User: How can a nanobody cover a patch of exposed aromatic rings when the surrounding loops carry both positive and negative charges? The target is a CSD (cold-shock domain) containing protein from Pedobacter.

Target sequence: MPRGTVKWYNPSRGFGFICPEDGTEFVFADCEKVVGHQKELKEGIEVDYQVLNLKNGKQAVEIKMLNRN

Starting nanobody: QVQLVESGGGLVQPGGSLRLSCVASGFTFSSSIDIVMGWFRQAPGKEREGLSLIDVRSGTSTSYSDSVKGRFTISRDNAKNTVYLQMNSLKPEDTAVYYCVAVIRLRGSWTLYWGQGTQVTVSS

Model: It has to fit the rings while accommodating those charges. Every structure here is computed, and every outcome is a predicted shift in binding rather than a measurement. Numbering runs sequentially along each chain, not by an antibody scheme.

The target presents Phe15, Phe17 and Phe28 on strands, with Trp8, Arg13, Glu25 and Asn56 in loops. The starting binder meets them with its framework and all three CDR loops. Each variant is built on and compared with the current lead, initially this design.

User: What does V36Y/S61T do?

Model: It is predicted to bind worse. Binder Val36 in CDR1 rests against target Phe15, while Ser61 in CDR2 has no steady contact. Tyrosine may be too bulky here, but the variant cannot be placed reliably enough to tell.

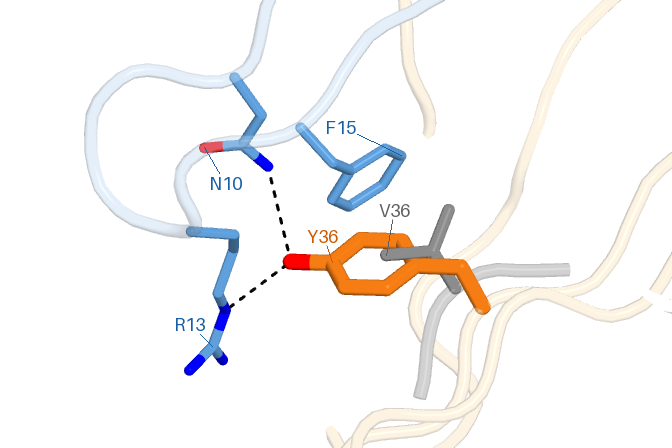
V36Y near target Asn10, Arg13 and Phe15, with the old side chain gray, the new one orange and target residues blue. Throughout, dashed lines are the polar contacts of just the one model drawn; the text goes by what most predictions agree on, which may be fewer bonds.

User: And V36W/S58D?

Model: This ranks lower too. Binder Ser58 in CDR2 has no stable contact to lose, so suspicion falls on the large indole replacing valine beside target Phe15. The new binding geometry is uncertain.

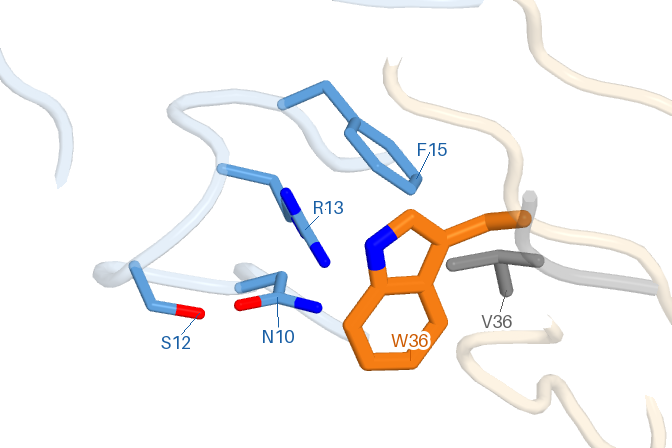
V36W with target Asn10, Ser12, Arg13 and Phe15.

User: What about V103A/T111Y, in CDR3?

Model: The modelled interaction gets weaker. Binder Val103 lies against target Phe15 and Phe28, whereas binder Thr111 only grazes target Asn56. Alanine probably covers the rings less well, though without a dependable pose the tyrosine cannot be cleared of blame.

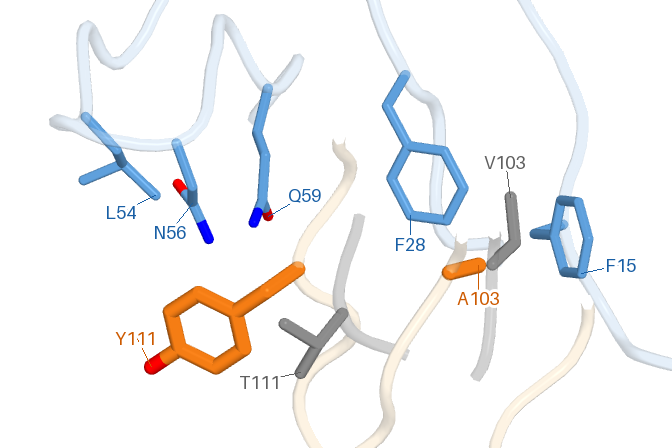
V103A/T111Y with target Phe15, Phe28 and Asn56.

User: How does W110D/L112S fare?

Model: It is predicted to destabilize the complex greatly. In the current lead, CDR3 Trp110 covers target Arg13, Phe15 and Phe28 and hydrogen-bonds to that arginine's backbone. Binder Leu112 touches target Phe17 and makes a backbone hydrogen bond to target Asn56. No trustworthy pose emerges, but two small polar residues would presumably give up much of this nonpolar cover.

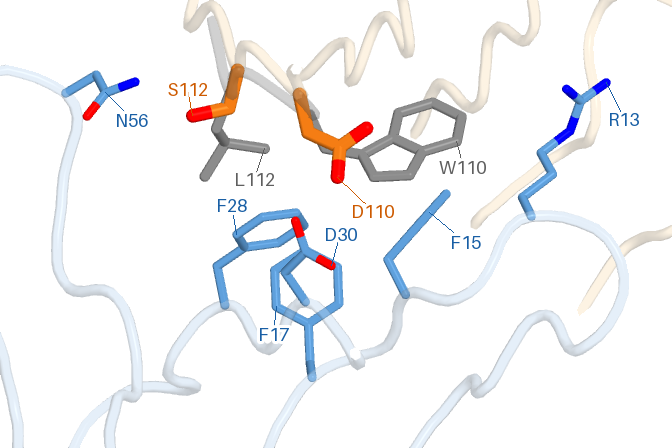
W110D/L112S laid onto the earlier design's pose, with target Arg13, Phe15, Phe17, Phe28 and Asn56.

User: What happens with L53V/R105L?

Model: The pair is predicted to be deleterious. CDR2 Leu53 spans target Trp8 and Phe17, and CDR3 Arg105 just brushes target Arg13. The shorter valine may not reach both rings, although the variant's placement is unresolved.

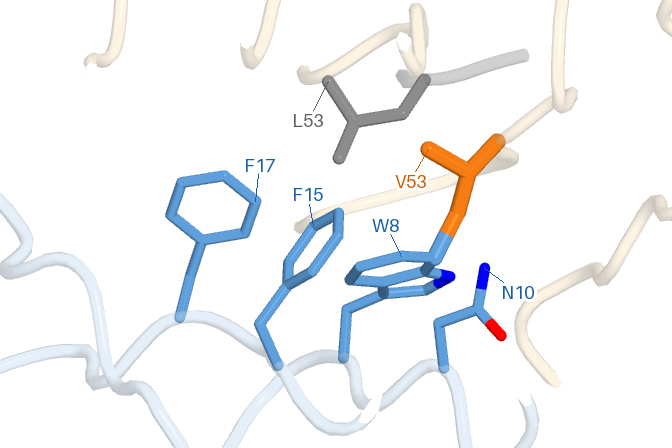
L53V with target Trp8, Asn10, Phe15 and Phe17.

User: And V103E/R105Y?

Model: It ranks far lower. Glutamate puts a charge where binder Val103 meets target Phe15 and Phe28, and stripping water from a carboxylate is costly. That explanation is an inference, since the pose is unreliable and binder position 105 also changes.

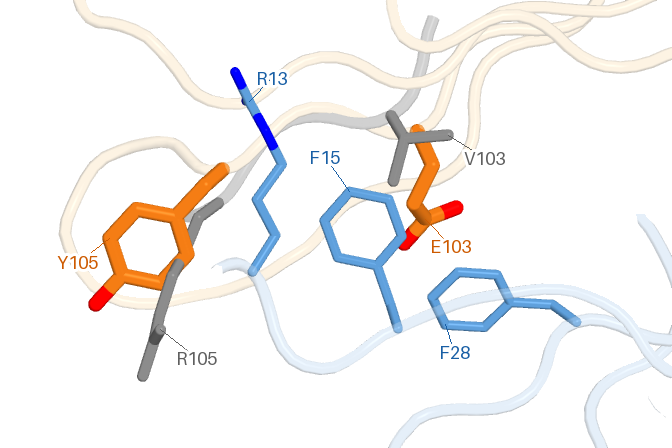
V103E/R105Y with target Arg13, Phe15 and Phe28.

User: What does V36W/V56I/S58D give?

Model: Predicted binding is worse. Binder Val56 in CDR2 has no lasting target contact, and adding isoleucine there fails to rescue the earlier pair. Crowding at target Phe15 remains plausible, with no firm structure to confirm it.

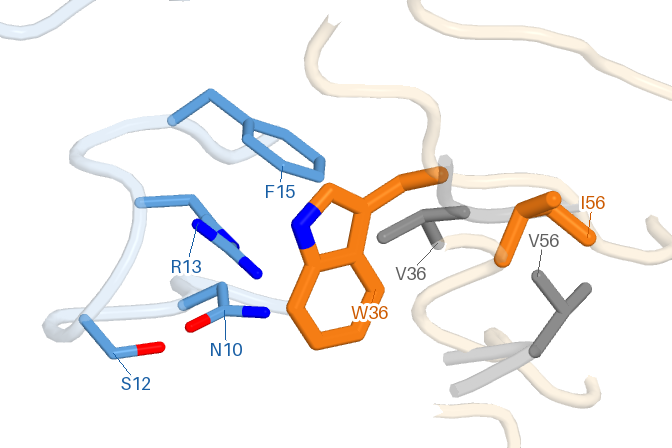
V36W/V56I with target Asn10, Ser12, Arg13 and Phe15.

User: And V36W/T60S?

Model: This is predicted to destabilize the complex. Binder Thr60 in CDR2 has no steady partner, and the pose is again uncertain. Tryptophan at binder position 36 is the common factor across these losses, making it the likely cause.

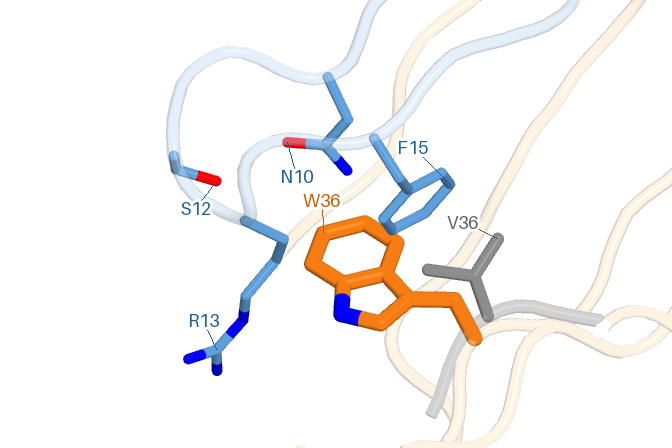
V36W beside target Asn10, Ser12, Arg13 and Phe15.

User: What about R57D/V103I?

Model: It is predicted to bind better and becomes the current lead. CDR2 Arg57 holds a positive charge near target Arg13, and aspartate turns that likely repulsion into a salt bridge. Binder Ile103, one carbon larger than valine, keeps target Phe15 and Phe28 and also reaches Phe17. Either change could account for the gain.

Elsewhere, binder Val36 gains contact with target Arg13, while binder Asp34 loses its salt bridge to it. Binder Glu47 loses its hydrogen bond to target Glu25, and binder Leu53 leaves target Phe17.

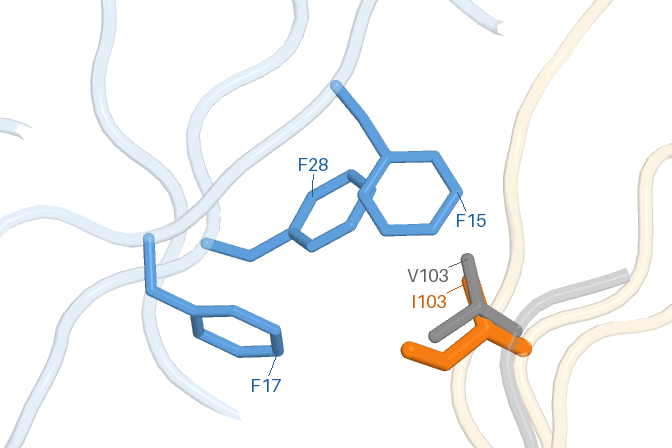
V103I with target Phe15, Phe17 and Phe28.

User: How does I103W/L112V compare?

Model: The modelled interaction gets much weaker. Binder Trp103 retains only target Phe17. Binder Val112 merely touches target Asn56, giving up leucine's backbone hydrogen bond there and its contacts with target Phe17 and Phe28. The pose shifts, and framework Phe40 leaves target Trp8 and Phe17. The enlarged and shortened side chains together seem to spoil the fit.

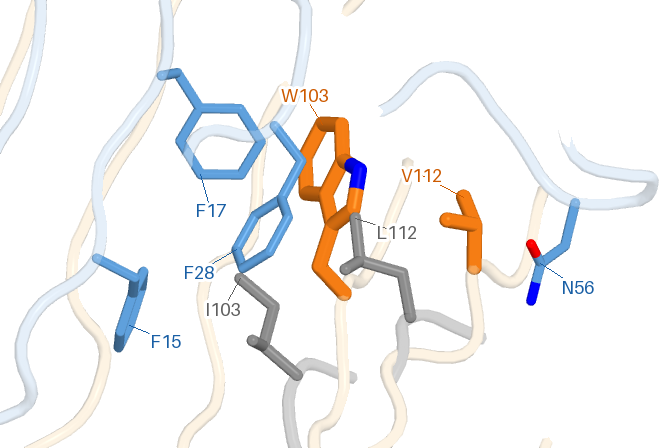
I103W/L112V with target Phe15, Phe17, Phe28 and Asn56.

User: And L53I/I103F?

Model: It ranks far lower. Binder Ile53 still meets target Trp8, but binder Phe103 loses target Phe15, and binder Trp110 loses its hydrogen bond to target Arg13. A rigid ring may fit among the target's phenylalanines less well than isoleucine does, though the altered branching at binder position 53 could contribute.

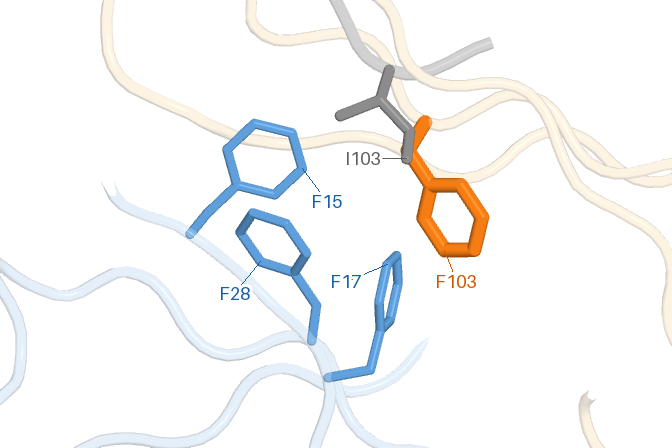
I103F with target Phe15, Phe17 and Phe28.

User: What does D34N/S58T/S61V do?

Model: It is predicted to stabilize the complex, and all three changes enter the current lead. Beforehand, CDR1 Asp34 only skims target Arg13, and CDR2 Ser61 skims target Asn10. None of the three new residues makes a steady contact, so their own contacts do not explain the gain. It may be indirect: framework Arg48 gains a salt bridge with target Glu25, and binder Leu53 regains target Phe17.

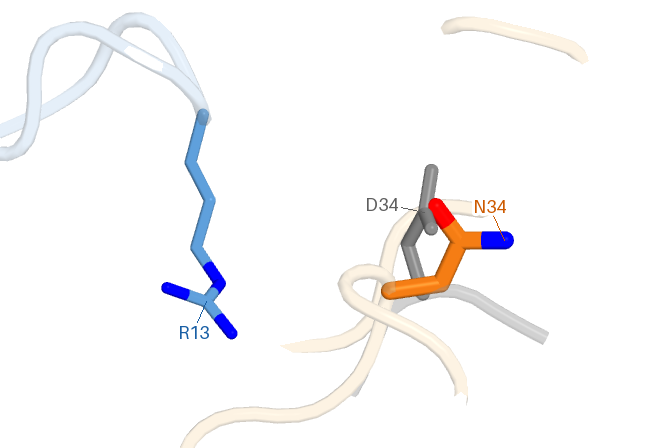
D34N with target Arg13.

User: What about V36W/D57R?

Model: This is predicted to be strongly deleterious. Binder Trp36 touches target Arg13 and Phe15, as valine does, so its bulk adds no new partner. Restoring binder Arg57 removes the salt bridge to target Arg13, and binder Leu53 slips off target Phe17. Both changes plausibly hurt.

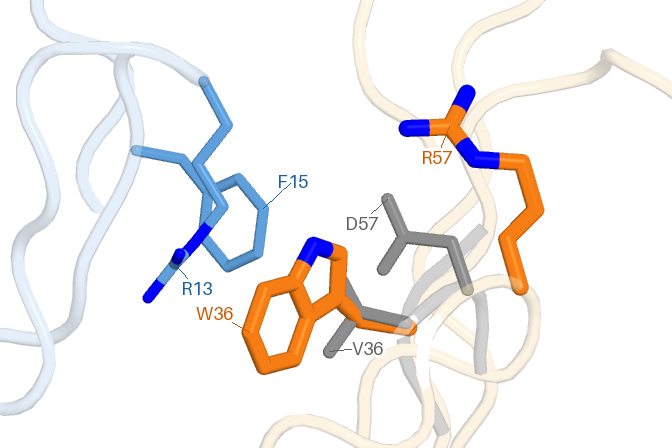
V36W/D57R with target Arg13 and Phe15.

User: And L53N/D57E?

Model: It is predicted to bind much worse. Binder Glu57 preserves the salt bridge to target Arg13, but binder Asn53 only grazes target Trp8 and Asn10, where leucine covers target Trp8 and Phe17. The bridge from binder Arg48 to target Glu25 also goes. A polar amide beside the rings is the likelier problem.

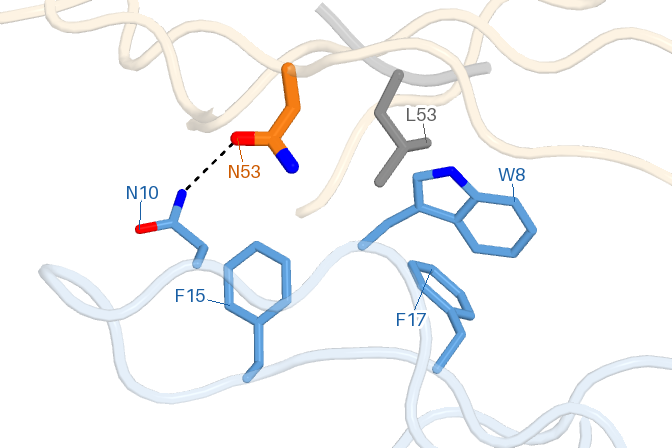
L53N with target Trp8, Asn10, Phe15 and Phe17.

User: How does L53V/D55Q fare?

Model: It ranks far below the current lead. Binder Val53 loses target Phe17 and scarcely reaches Trp8, and binder Thr62 and Ser63 lose their hold on that tryptophan too. CDR2 Gln55 trades aspartate's salt bridge to target Arg13 for hydrogen bonds to target Asn10, Ser12 and Arg13. These apparently cannot repay the losses.

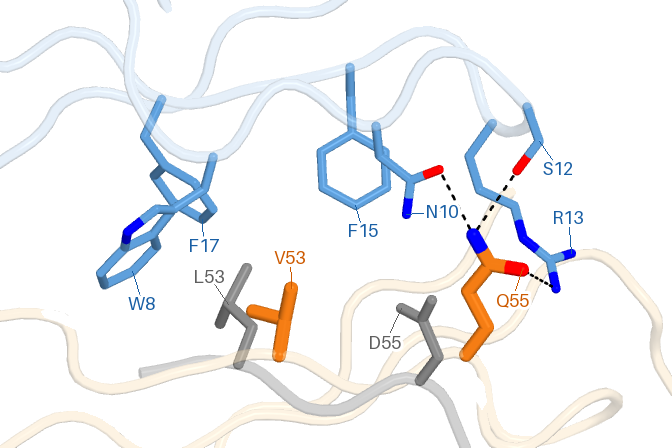
L53V/D55Q with target Trp8, Asn10, Ser12, Arg13 and Phe17.

User: What happens with I33V/L53V/W110Y?

Model: The modelled interaction becomes far weaker. Binder Tyr110 keeps tryptophan's partners and adds target Asp30. However, CDR1 position 33 loses its backbone hydrogen bond to target Arg13, binder Val53 and Leu112 lose target Phe17, and binder Thr62 and Ser63 release target Trp8. The recurring L53V is suspect, so the tyrosine cannot be judged separately.

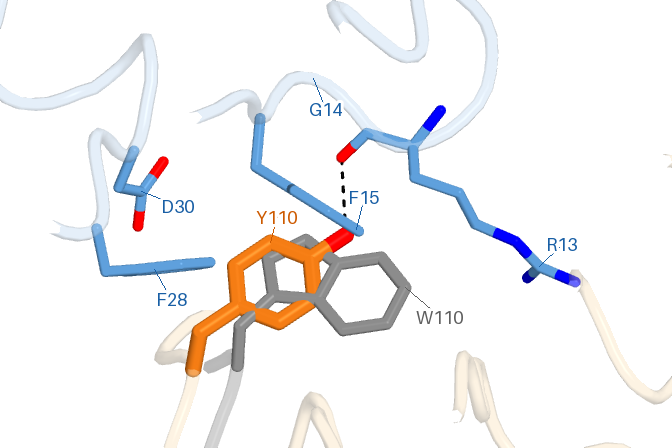
W110Y with target Arg13, Phe15, Phe28 and Asp30.

User: And I33K/D55T?

Model: The pair is predicted to be beneficial and joins the current lead. Binder Lys33 keeps the backbone hydrogen bond to target Arg13, which needs no particular side chain. Binder Thr55 stays against that arginine but gives up the salt bridge. The contacts do not explain the improvement, though binder Asp57 may make a second acid unnecessary.

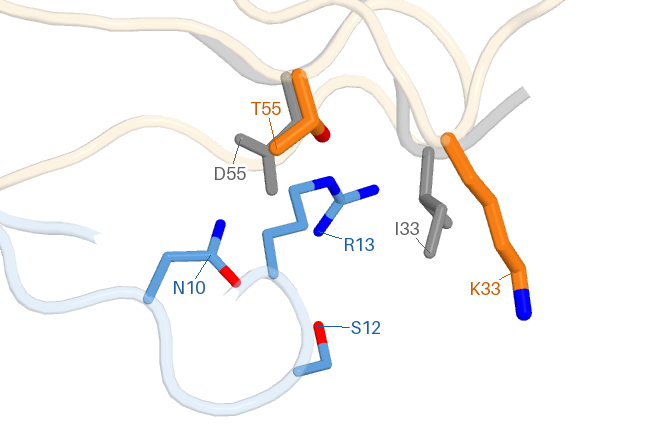
I33K/D55T with target Asn10, Ser12 and Arg13.

User: What about V36Y/T55P/T62Q?

Model: It is predicted to destabilize the complex severely. Binder Tyr36 touches target Arg13 as well as Phe15, but binder Pro55 loses the arginine, as do the Lys33 hydrogen bond and Asp57 salt bridge on the binder side. CDR2 Gln62 gives up threonine's packing and hydrogen bond with target Trp8. Tyrosine's bulk or proline's constrained backbone may displace the loops.

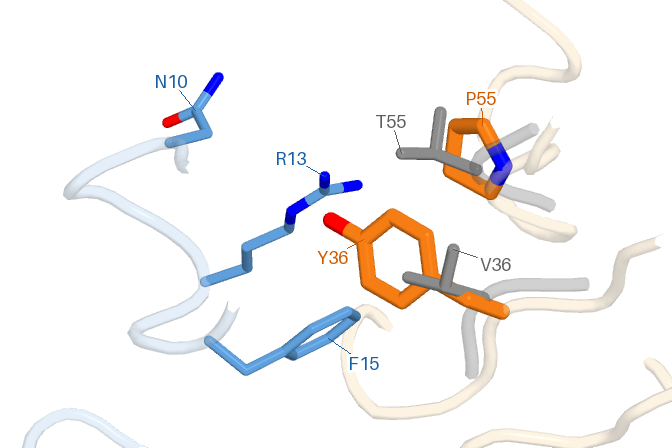
V36Y/T55P with target Asn10, Arg13 and Phe15.

User: Which design ranks highest overall?

Model: The one carrying I33K/D34N/D55T/R57D/S58T/S61V/V103I. It is predicted to bind far better than the start, with moderate confidence in its modelled interface.

Final sequence: QVQLVESGGGLVQPGGSLRLSCVASGFTFSSSKNIVMGWFRQAPGKEREGLSLITVDTGTVTSYSDSVKGRFTISRDNAKNTVYLQMNSLKPEDTAVYYCVAIIRLRGSWTLYWGQGTQVTVSS

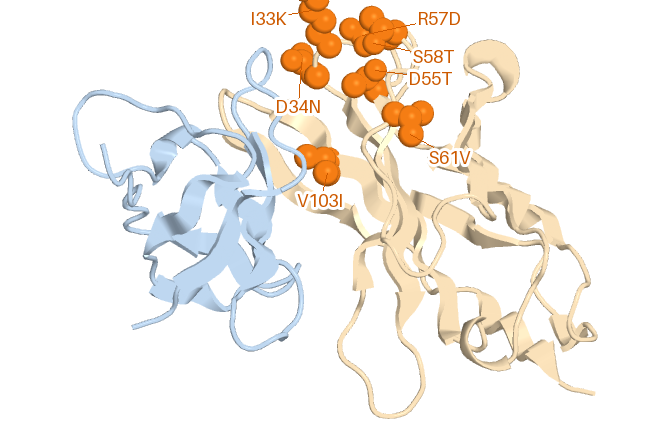
The whole final complex, with the target pale blue, the binder pale orange and side chains that differ from the start as orange spheres.

User: So what does this target want from a binder?

Model: The predictions favor closely fitted nonpolar cover for its rings. Binder Ile103, Trp110, Leu112 and Val36 share target Phe15, Phe17 and Phe28, while binder Leu53 and Phe40 cover target Trp8 and Phe17.

Around that core, they favor complementary charges: binder Asp57 opposite target Arg13, with neutral Thr55 alongside on the binder, and binder Arg48 opposite target Glu25. Hydrogen bonds run from binder Thr62 and Ser63 to target Trp8, from binder Lys33 and Trp110 to target Arg13, and from binder Leu112 and Trp114 to target Asn56.

On the binder, the predictions argue against aromatics at 36, replacing leucine at 53, tiny, charged or aromatic residues at 103, arginine at 57, and small polar residues at 110 and 112. Because every variant combines changes, each preference is an inference, best supported where the pattern recurs at 36, 53 and 103.